Engineer: The target is the Hpt domain-containing protein from Arthrobacter agilis: MAAPSGGRREHATPGPLLAPDVLAEMDADFGDPAVVVRFVRDFRSILPSRVERLERRLDDGDPGGAEDAALSLATSSAMVGAVRLERISRSVQHALEEDGLDAARRSLDPLRLCATETLGEMLRLWPDSASS

The starting minibinder is: SEVEAFIRFLIRQAARLRALGFSPERALREFRDALFFVMEFLRRNPDDDDDDDDGVFSDREKVEVMREFAKAEGLPEDEVERAIRSLL

Modelled complex:
Amino acid sequence: MAAPSGGRREHATPGPLLAPDVLAEMDADFGDPAVVVRFVRDFRSILPSRVERLERRLDDGDPGGAEDAALSLATSSAMVGAVRLERISRSVQHALEEDGLDAARRSLDPLRLCATETLGEMLRLWPDSASS
Amino acid sequence: SEVEAFIRFLIRQAARLRALGFSPERALREFRDALFFVMEFLRRNPDDDDDDDDGVFSDREKVEVMREFAKAEGLPEDEVERAIRSLL
Repeated sequence: MAAPSGGRREHATPGPLLAPDVLAEMDADFGDPAVVVRFVRDFRSILPSRVERLERRLDDGDPGGAEDAALSLATSSAMVGAVRLERISRSVQHALEEDGLDAARRSLDPLRLCATETLGEMLRLWPDSASS
Repeated sequence: SEVEAFIRFLIRQAARLRALGFSPERALREFRDALFFVMEFLRRNPDDDDDDDDGVFSDREKVEVMREFAKAEGLPEDEVERAIRSLL
């Protein structure tokens, strides 16, 4: 059995939901903070449907589709600096590879919670006050 | 250009993803998905004054991005060529 002390220790101190250096590097590359705002807002808008796709593939008993959905969550999360969500998404990929659908399904509740927290943190940091 | 800046950003983020120790095949899948995500982002946000088809990476830009990634990952040329073809 995996020792809970190592994983629990890291989960108990997982760091922030977002890694600010990722978006700071994007801002430096573009020199326009509006690009970062648009990128974050786009991620926020599609994240629920990406989570639902993973849930549906797992419910359907489709490990290939679930792997694709988890990959998509992990890569998009990494690109916006959503490092906690990236880690959980990669845990789903690992579970699918090593233990199968039931193991991956056990990660769904933590993943859904992390996605909800990530959306909330992004909305707090980049509110929708600018309508244009 | 904004597309060139996204290409540089993608290459930098691929280096971060590589630090996770992926096999070459998985690293290629990860990068293709990241590139596809950026392409869809650009299509979804045309009010950027980019609502013509220029918001999509040109074939040369796609090839450039894939070759820079392959160089960084040390991927075999035949796998890179196959992946480039799937993007075109």

Analyst: All structures and binding outcomes here are computed predictions, not measurements.

Engineer: Binder Phe6 rests against target Met26, Phe30, Val35 and Phe39, and binder Phe22 against target Arg90. Does Phe6→Val + Phe22→Tyr bind more tightly or more loosely?

Analyst: Far more loosely, by prediction, with no reliable pose. Valine may underfill the hydrophobic patch facing the binder's first helix, though tyrosine could contribute. The starting design remains the baseline.

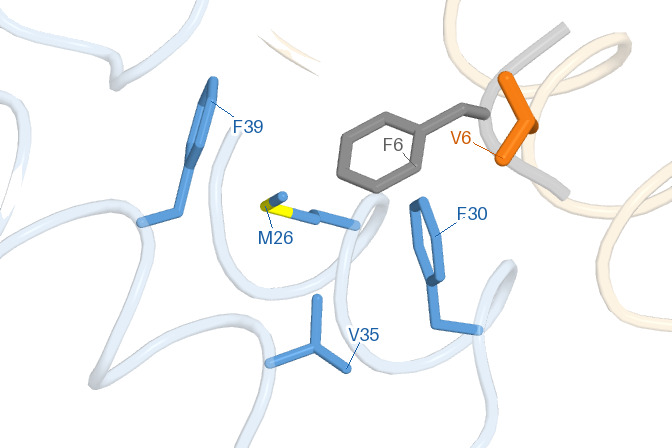
Phe6→Val, with the old side chain gray, the new one orange, and target Met26, Phe30, Val35 and Phe39 blue. Dashes in these pictures mark polar contacts in a single prediction; only those that persist from model to model count as bonds in the text.

Engineer: Binder Arg18, in the first helix, has no steady partner, while loop residue Phe22 touches target Arg90. Does Arg18→Asn + Phe22→Gly outperform the baseline?

Analyst: It is predicted to, and both changes carry forward. Neither new residue steadily touches the target. Binder Leu10, Gln13 and Phe37 gain contacts with target Met79, Glu25 and Val80 respectively, while binder Glu2 and Arg26 lose target Phe30 and Gln93. Glycine may let the helices resettle, but its effect isn't isolated.

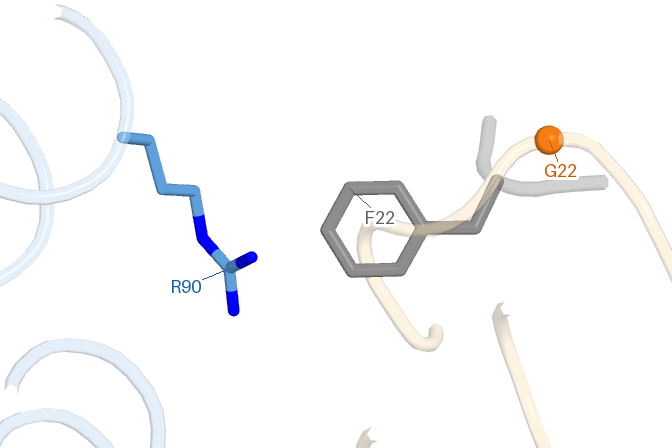
Phe22→Gly beside target Arg90.

Engineer: Binder Phe9 contacts target Met26, Phe39 and Met79; binder Phe41 contacts target Arg38, Phe39 and Asp42. Does binding survive Phe9→Met + Phe41→Ser intact?

Analyst: No, predicted binding weakens greatly, and the binder's placement becomes uncertain. Each of its two contacting helices loses a ring, probably uncovering the surface around target Phe39.

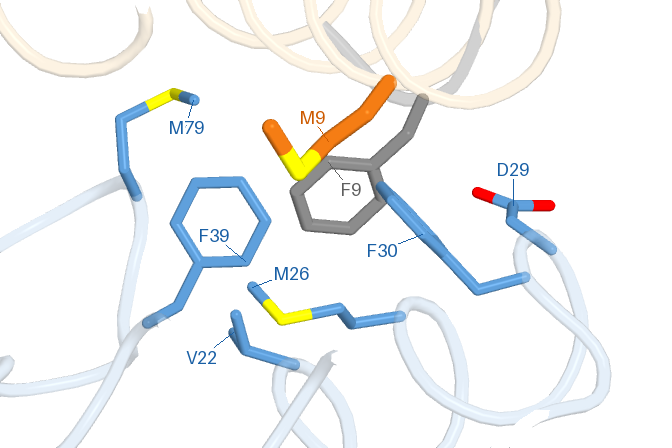
Phe9→Met with target Val22, Met26, Phe39 and Met79.

Engineer: In the binder's second helix, Arg29 forms salt bridges with target Glu67 and Asp68, and Glu30 with target Arg90. Both touch target Leu71. Would ordering Arg29→Asn + Glu30→Gln give me a better binder?

Analyst: No, a far worse one is expected, and no dependable pose emerges. Neutral amides likely cannot replace those charge pairs.

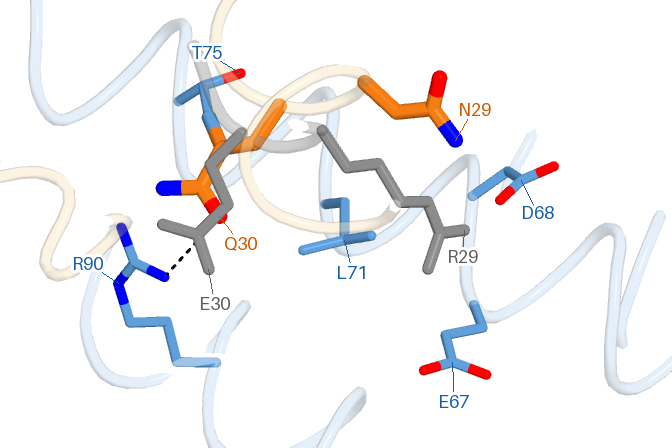
Arg29→Asn + Glu30→Gln with target Glu67, Asp68, Leu71, Thr75 and Arg90.

Engineer: Binder Arg29 has those salt bridges, and Phe37, further along its helix, nestles among target Phe39, Phe43, Ile46, Ser76, Met79 and Val80. Which way does affinity move with Arg29→Tyr + Phe37→Ser?

Analyst: Downward, in the prediction. Tyrosine hydrogen-bonds to target Asp68 and still touches Leu71, but serine only grazes target Ser76. The emptied pocket and the lost salt bridges may both matter.

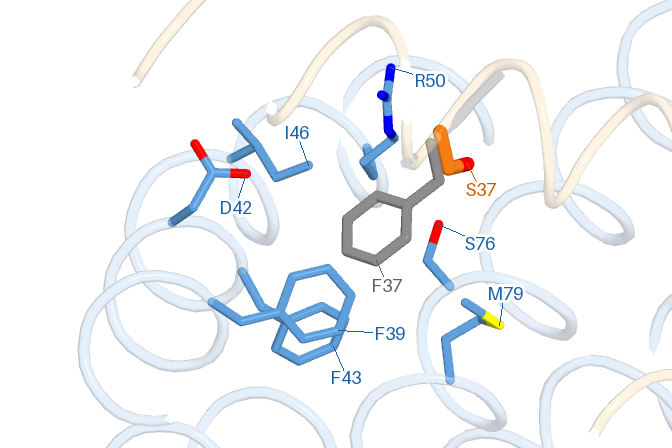
Phe37→Ser with target Phe39, Phe43, Ile46, Ser76 and Met79.

Engineer: Binder Arg12 pairs with target Asp29, and binder Arg29 with target Glu67 and Asp68. Good or bad for binding: Arg12→Ile + Arg29→Asp?

Analyst: Very bad, as computed, with no trustworthy arrangement. Isoleucine cannot form a salt bridge, and aspartate probably repels the target's acids.

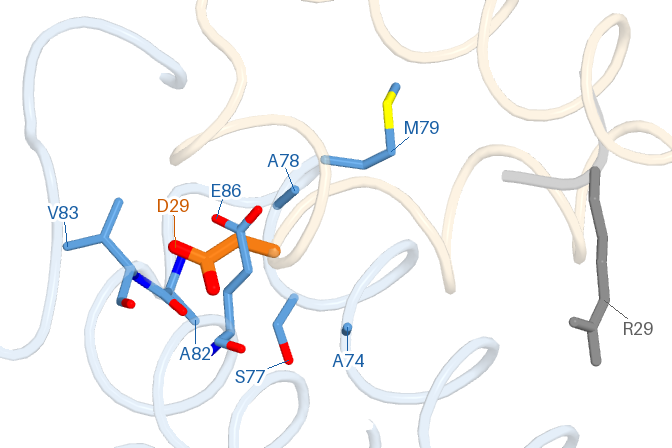
Arg29→Asp, laid onto the earlier design's pose, with target Ala74, Ser77, Ala78, Met79 and Glu86.

Engineer: Binder Arg44, ending the second helix, forms a salt bridge with target Asp42. Is Arg44→Met tighter or looser than the baseline?

Analyst: Much looser, as modelled. Methionine merely brushes target Asp42 and Ser45, suggesting that a long side chain without the charge is insufficient.

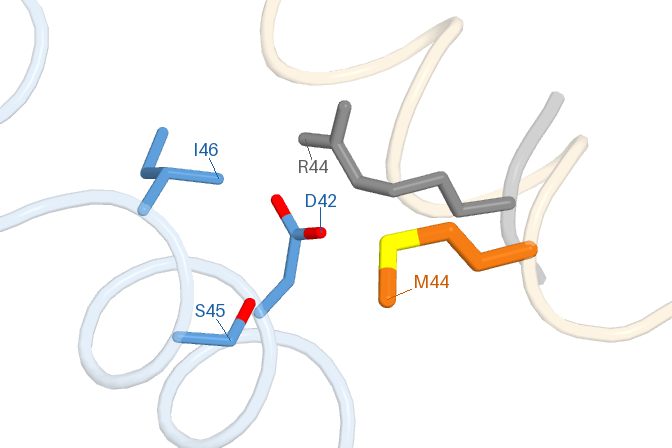
Arg44→Met with target Asp42, Ser45 and Ile46.

Engineer: Does Arg44→Gln, replacing the same partner of target Asp42, beat the baseline?

Analyst: No, it is predicted to fall far short. Glutamine only skims target Ser45 and Ile46. Neither a nonpolar nor a neutral polar residue substitutes, which points to the salt bridge.

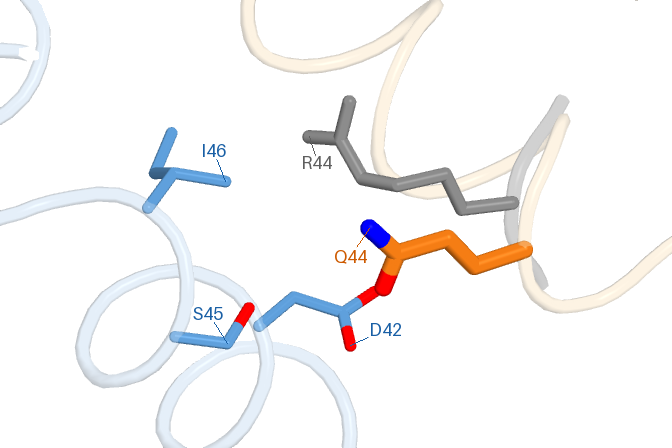
Arg44→Gln with target Asp42, Ser45 and Ile46.

Engineer: Binder Glu30 lies against target Leu71 and Thr75 and pairs with target Arg90. Does binding hold up under Glu30→Lys?

Analyst: No, modelled binding weakens. Lysine puts a positive charge near target Arg90, so repulsion likely replaces attraction. Binder Arg29 also loses its bridge to target Glu67, although binder Glu2 regains target Phe30.

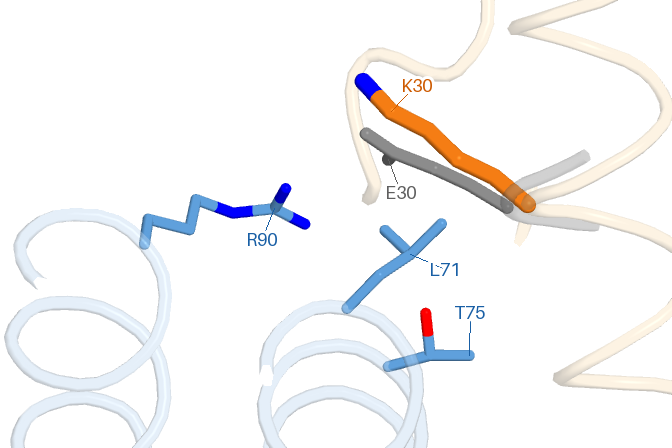
Glu30→Lys with target Leu71, Thr75 and Arg90.

Engineer: Binder Arg29 bridges to target Glu67 and Asp68, and binder Phe41 covers target Arg38, Phe39 and Asp42. Would Arg29→Val + Phe41→Met be a better binder to order?

Analyst: No, the prediction is far worse, without a settled pose. Valine cannot pair with acids, and flexible methionine may replace a flat ring poorly. Either could be responsible.

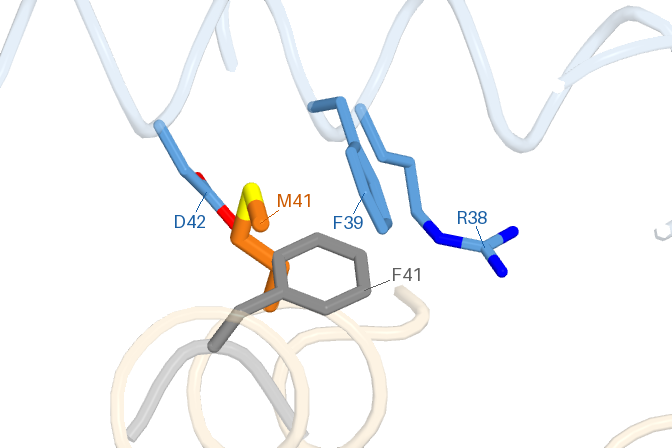
Phe41→Met with target Arg38, Phe39 and Asp42.

Engineer: Binder Ala5, in the first helix, touches target Phe30; binder Asp52, in a loop, has no lasting contact. Where does affinity go with Ala5→Lys + Asp52→Tyr?

Analyst: Predicted affinity rises, making this the baseline. Lysine still meets target Phe30, and tyrosine finds no steady partner. Binder Glu2 gains contact with target Phe30, and binder Arg16 a salt bridge with target Asp21. Lysine's long hydrocarbon stem may cover the ring better, but neither change is tested alone.

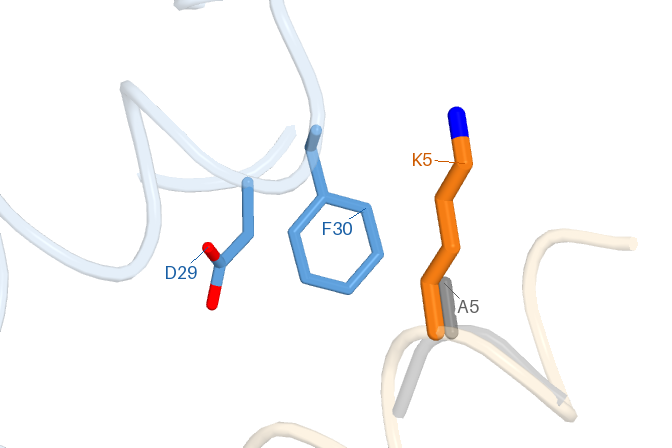
Ala5→Lys with target Asp29 and Phe30.

Engineer: Binder Leu20 grazes target Arg90, and binder Asp33 sits against target Leu71 and Thr75. Is Leu20→Gln + Asp33→Ile good or bad for binding?

Analyst: Very bad, by prediction, leaving no convincing placement. Branched isoleucine might crowd that partly polar surface, but the contacts don't establish a cause.

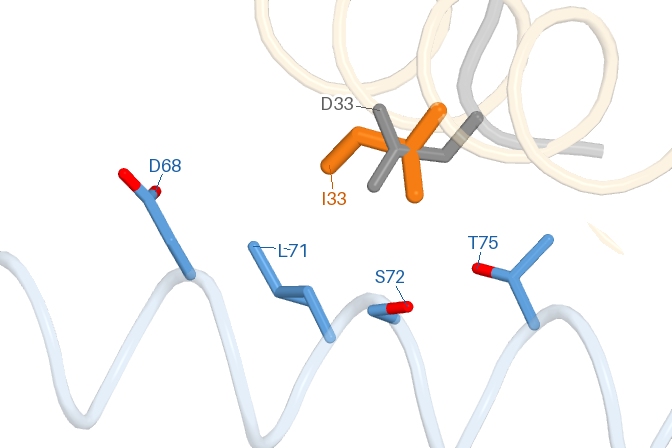
Asp33→Ile with target Asp68, Leu71, Ser72 and Thr75.

Engineer: Binder Leu10 touches target Met79, and binder Phe37 fills the pocket by target Phe39, Phe43 and Ile46. Does Leu10→Phe + Phe37→His tighten or loosen binding?

Analyst: Computed binding loosens sharply. The new phenylalanine hardly reaches target Met79, and histidine keeps only target Ser76 and Met79. Binder Phe6 and Phe9 lose some packing too. Histidine is probably too polar for the pocket, and extra bulk at binder position 10 may displace its neighbours.

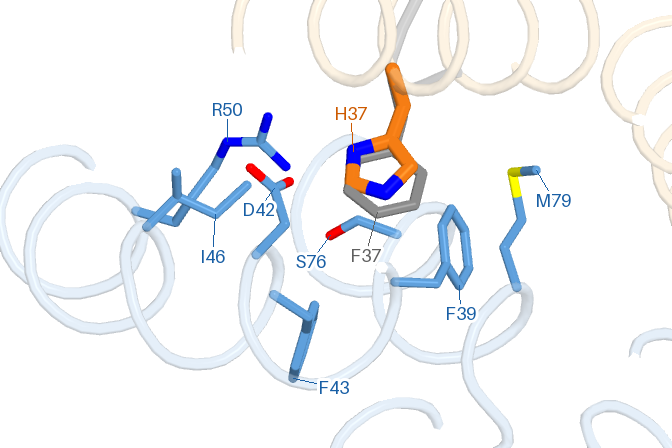
Phe37→His with target Phe39, Phe43, Ile46, Ser76 and Met79.

Engineer: Binder Phe9 now touches target Val22, Met26, Phe39 and Met79, while binder Phe37 occupies its pocket. Does Phe9→Leu + Phe37→Asn outperform the baseline?

Analyst: No, it is expected to underperform badly. Leucine retains only target Met26. Asparagine touches target Ser76 and hydrogen-bonds to target Arg50 and Thr75, which apparently cannot repay the hydrophobic packing lost at both sites.

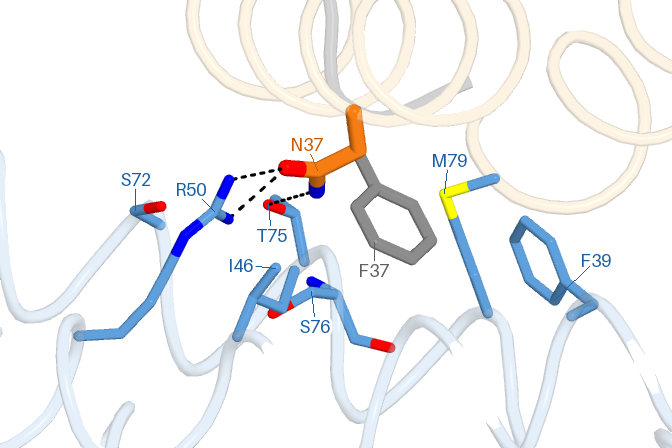
Phe37→Asn with target Phe39, Arg50, Thr75 and Ser76.

Engineer: Binder Leu17, in the first helix, rests on target Ala78. Does binding survive Leu17→Phe?

Analyst: Yes, and it is predicted to improve, so this becomes the baseline. Phenylalanine keeps target Ala78 and also reaches Thr75. Those small side chains plausibly leave room for a broad ring to bury more surface.

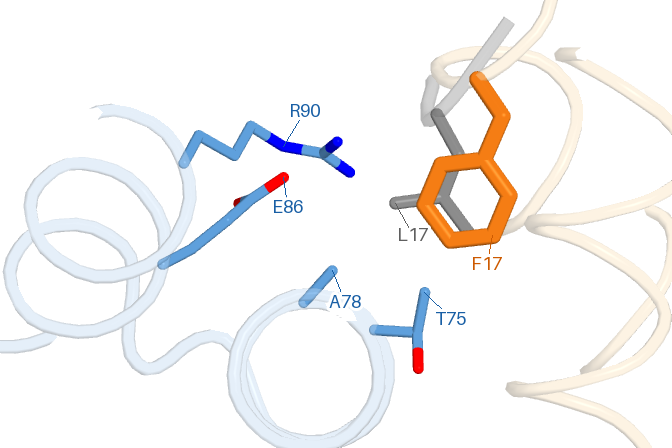
Leu17→Phe with target Thr75, Ala78, Glu86 and Arg90.

Engineer: Binder Leu10 leans on target Met79. Would ordering Leu10→Lys get me a better binder?

Analyst: No, a much worse one in the prediction, with no reliable pose. It probably buries an unpaired charge in the interface's hydrophobic centre.

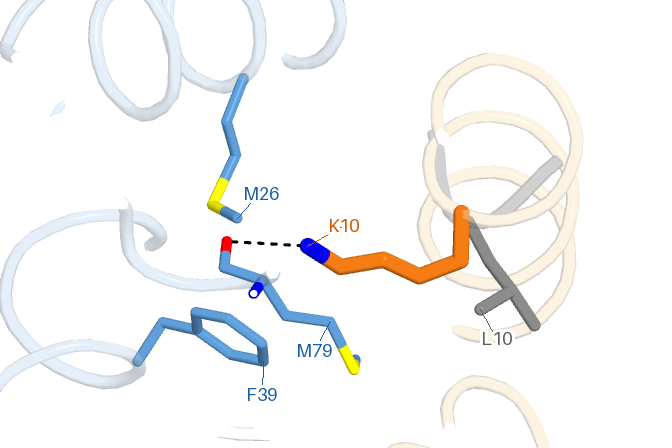
Leu10→Lys with target Met26, Phe39 and Met79.

Engineer: Binder Arg26 pairs with target Glu97, and binder Phe37 still sits among target Phe39, Phe43, Ile46 and Met79. Which way does affinity move with Arg26→Ile + Phe37→Asp?

Analyst: Steeply downward, as modelled. Isoleucine has no stable contact. Aspartate forms a salt bridge with target Arg50 and a hydrogen bond with target Ser76, likely too little to offset losing both the ring and the original charge pair.

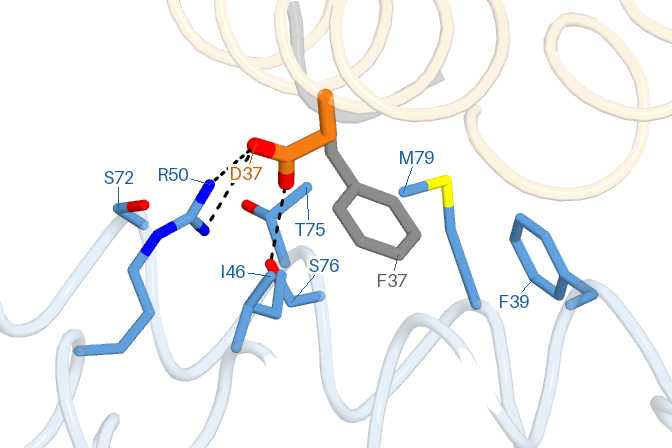
Phe37→Asp with target Phe39, Ile46, Arg50, Ser76 and Met79.

Engineer: Which design is best overall?

Analyst: The one carrying Ala5→Lys + Leu17→Phe + Arg18→Asn + Phe22→Gly + Asp52→Tyr. It is predicted to bind far better than the start, with a confidently modelled interface: SEVEKFIRFLIRQAARFNALGGSPERALREFRDALFFVMEFLRRNPDDDDDYDDGVFSDREKVEVMREFAKAEGLPEDEVERAIRSLL

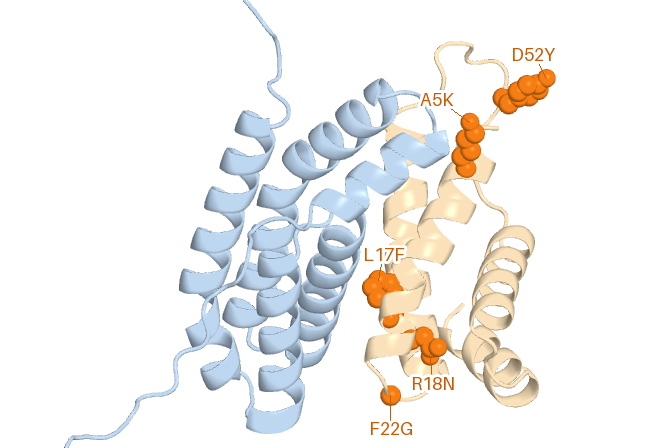
The final complex, with the target pale blue, the binder pale orange and side chains that differ from the start as orange spheres.

Engineer: What does this target want from a binder?

Analyst: The predictions favor a hydrophobic centre, with binder Phe6, Phe9, Phe37 and Phe41 surrounding target Phe39, though each ring is only replaced alongside another change. Binder position 10 favors leucine against target Met79, and position 17 favors phenylalanine over target Thr75 and Ala78.

Around that centre they favor complementary charges, most clearly binder Arg44 with target Asp42 and binder Glu30 with target Arg90. Paired changes also support keeping binder Arg12, Arg26 and Arg29 opposite the target's acids. Binder Lys5, Asn18, Gly22 and Tyr52 come from favorable pairs, so their individual worth is unknown.

They disfavor shrinking the central rings, putting polar or charged groups in the hydrophobic centre even when new hydrogen bonds form, and neutralizing or reversing the surrounding salt bridges.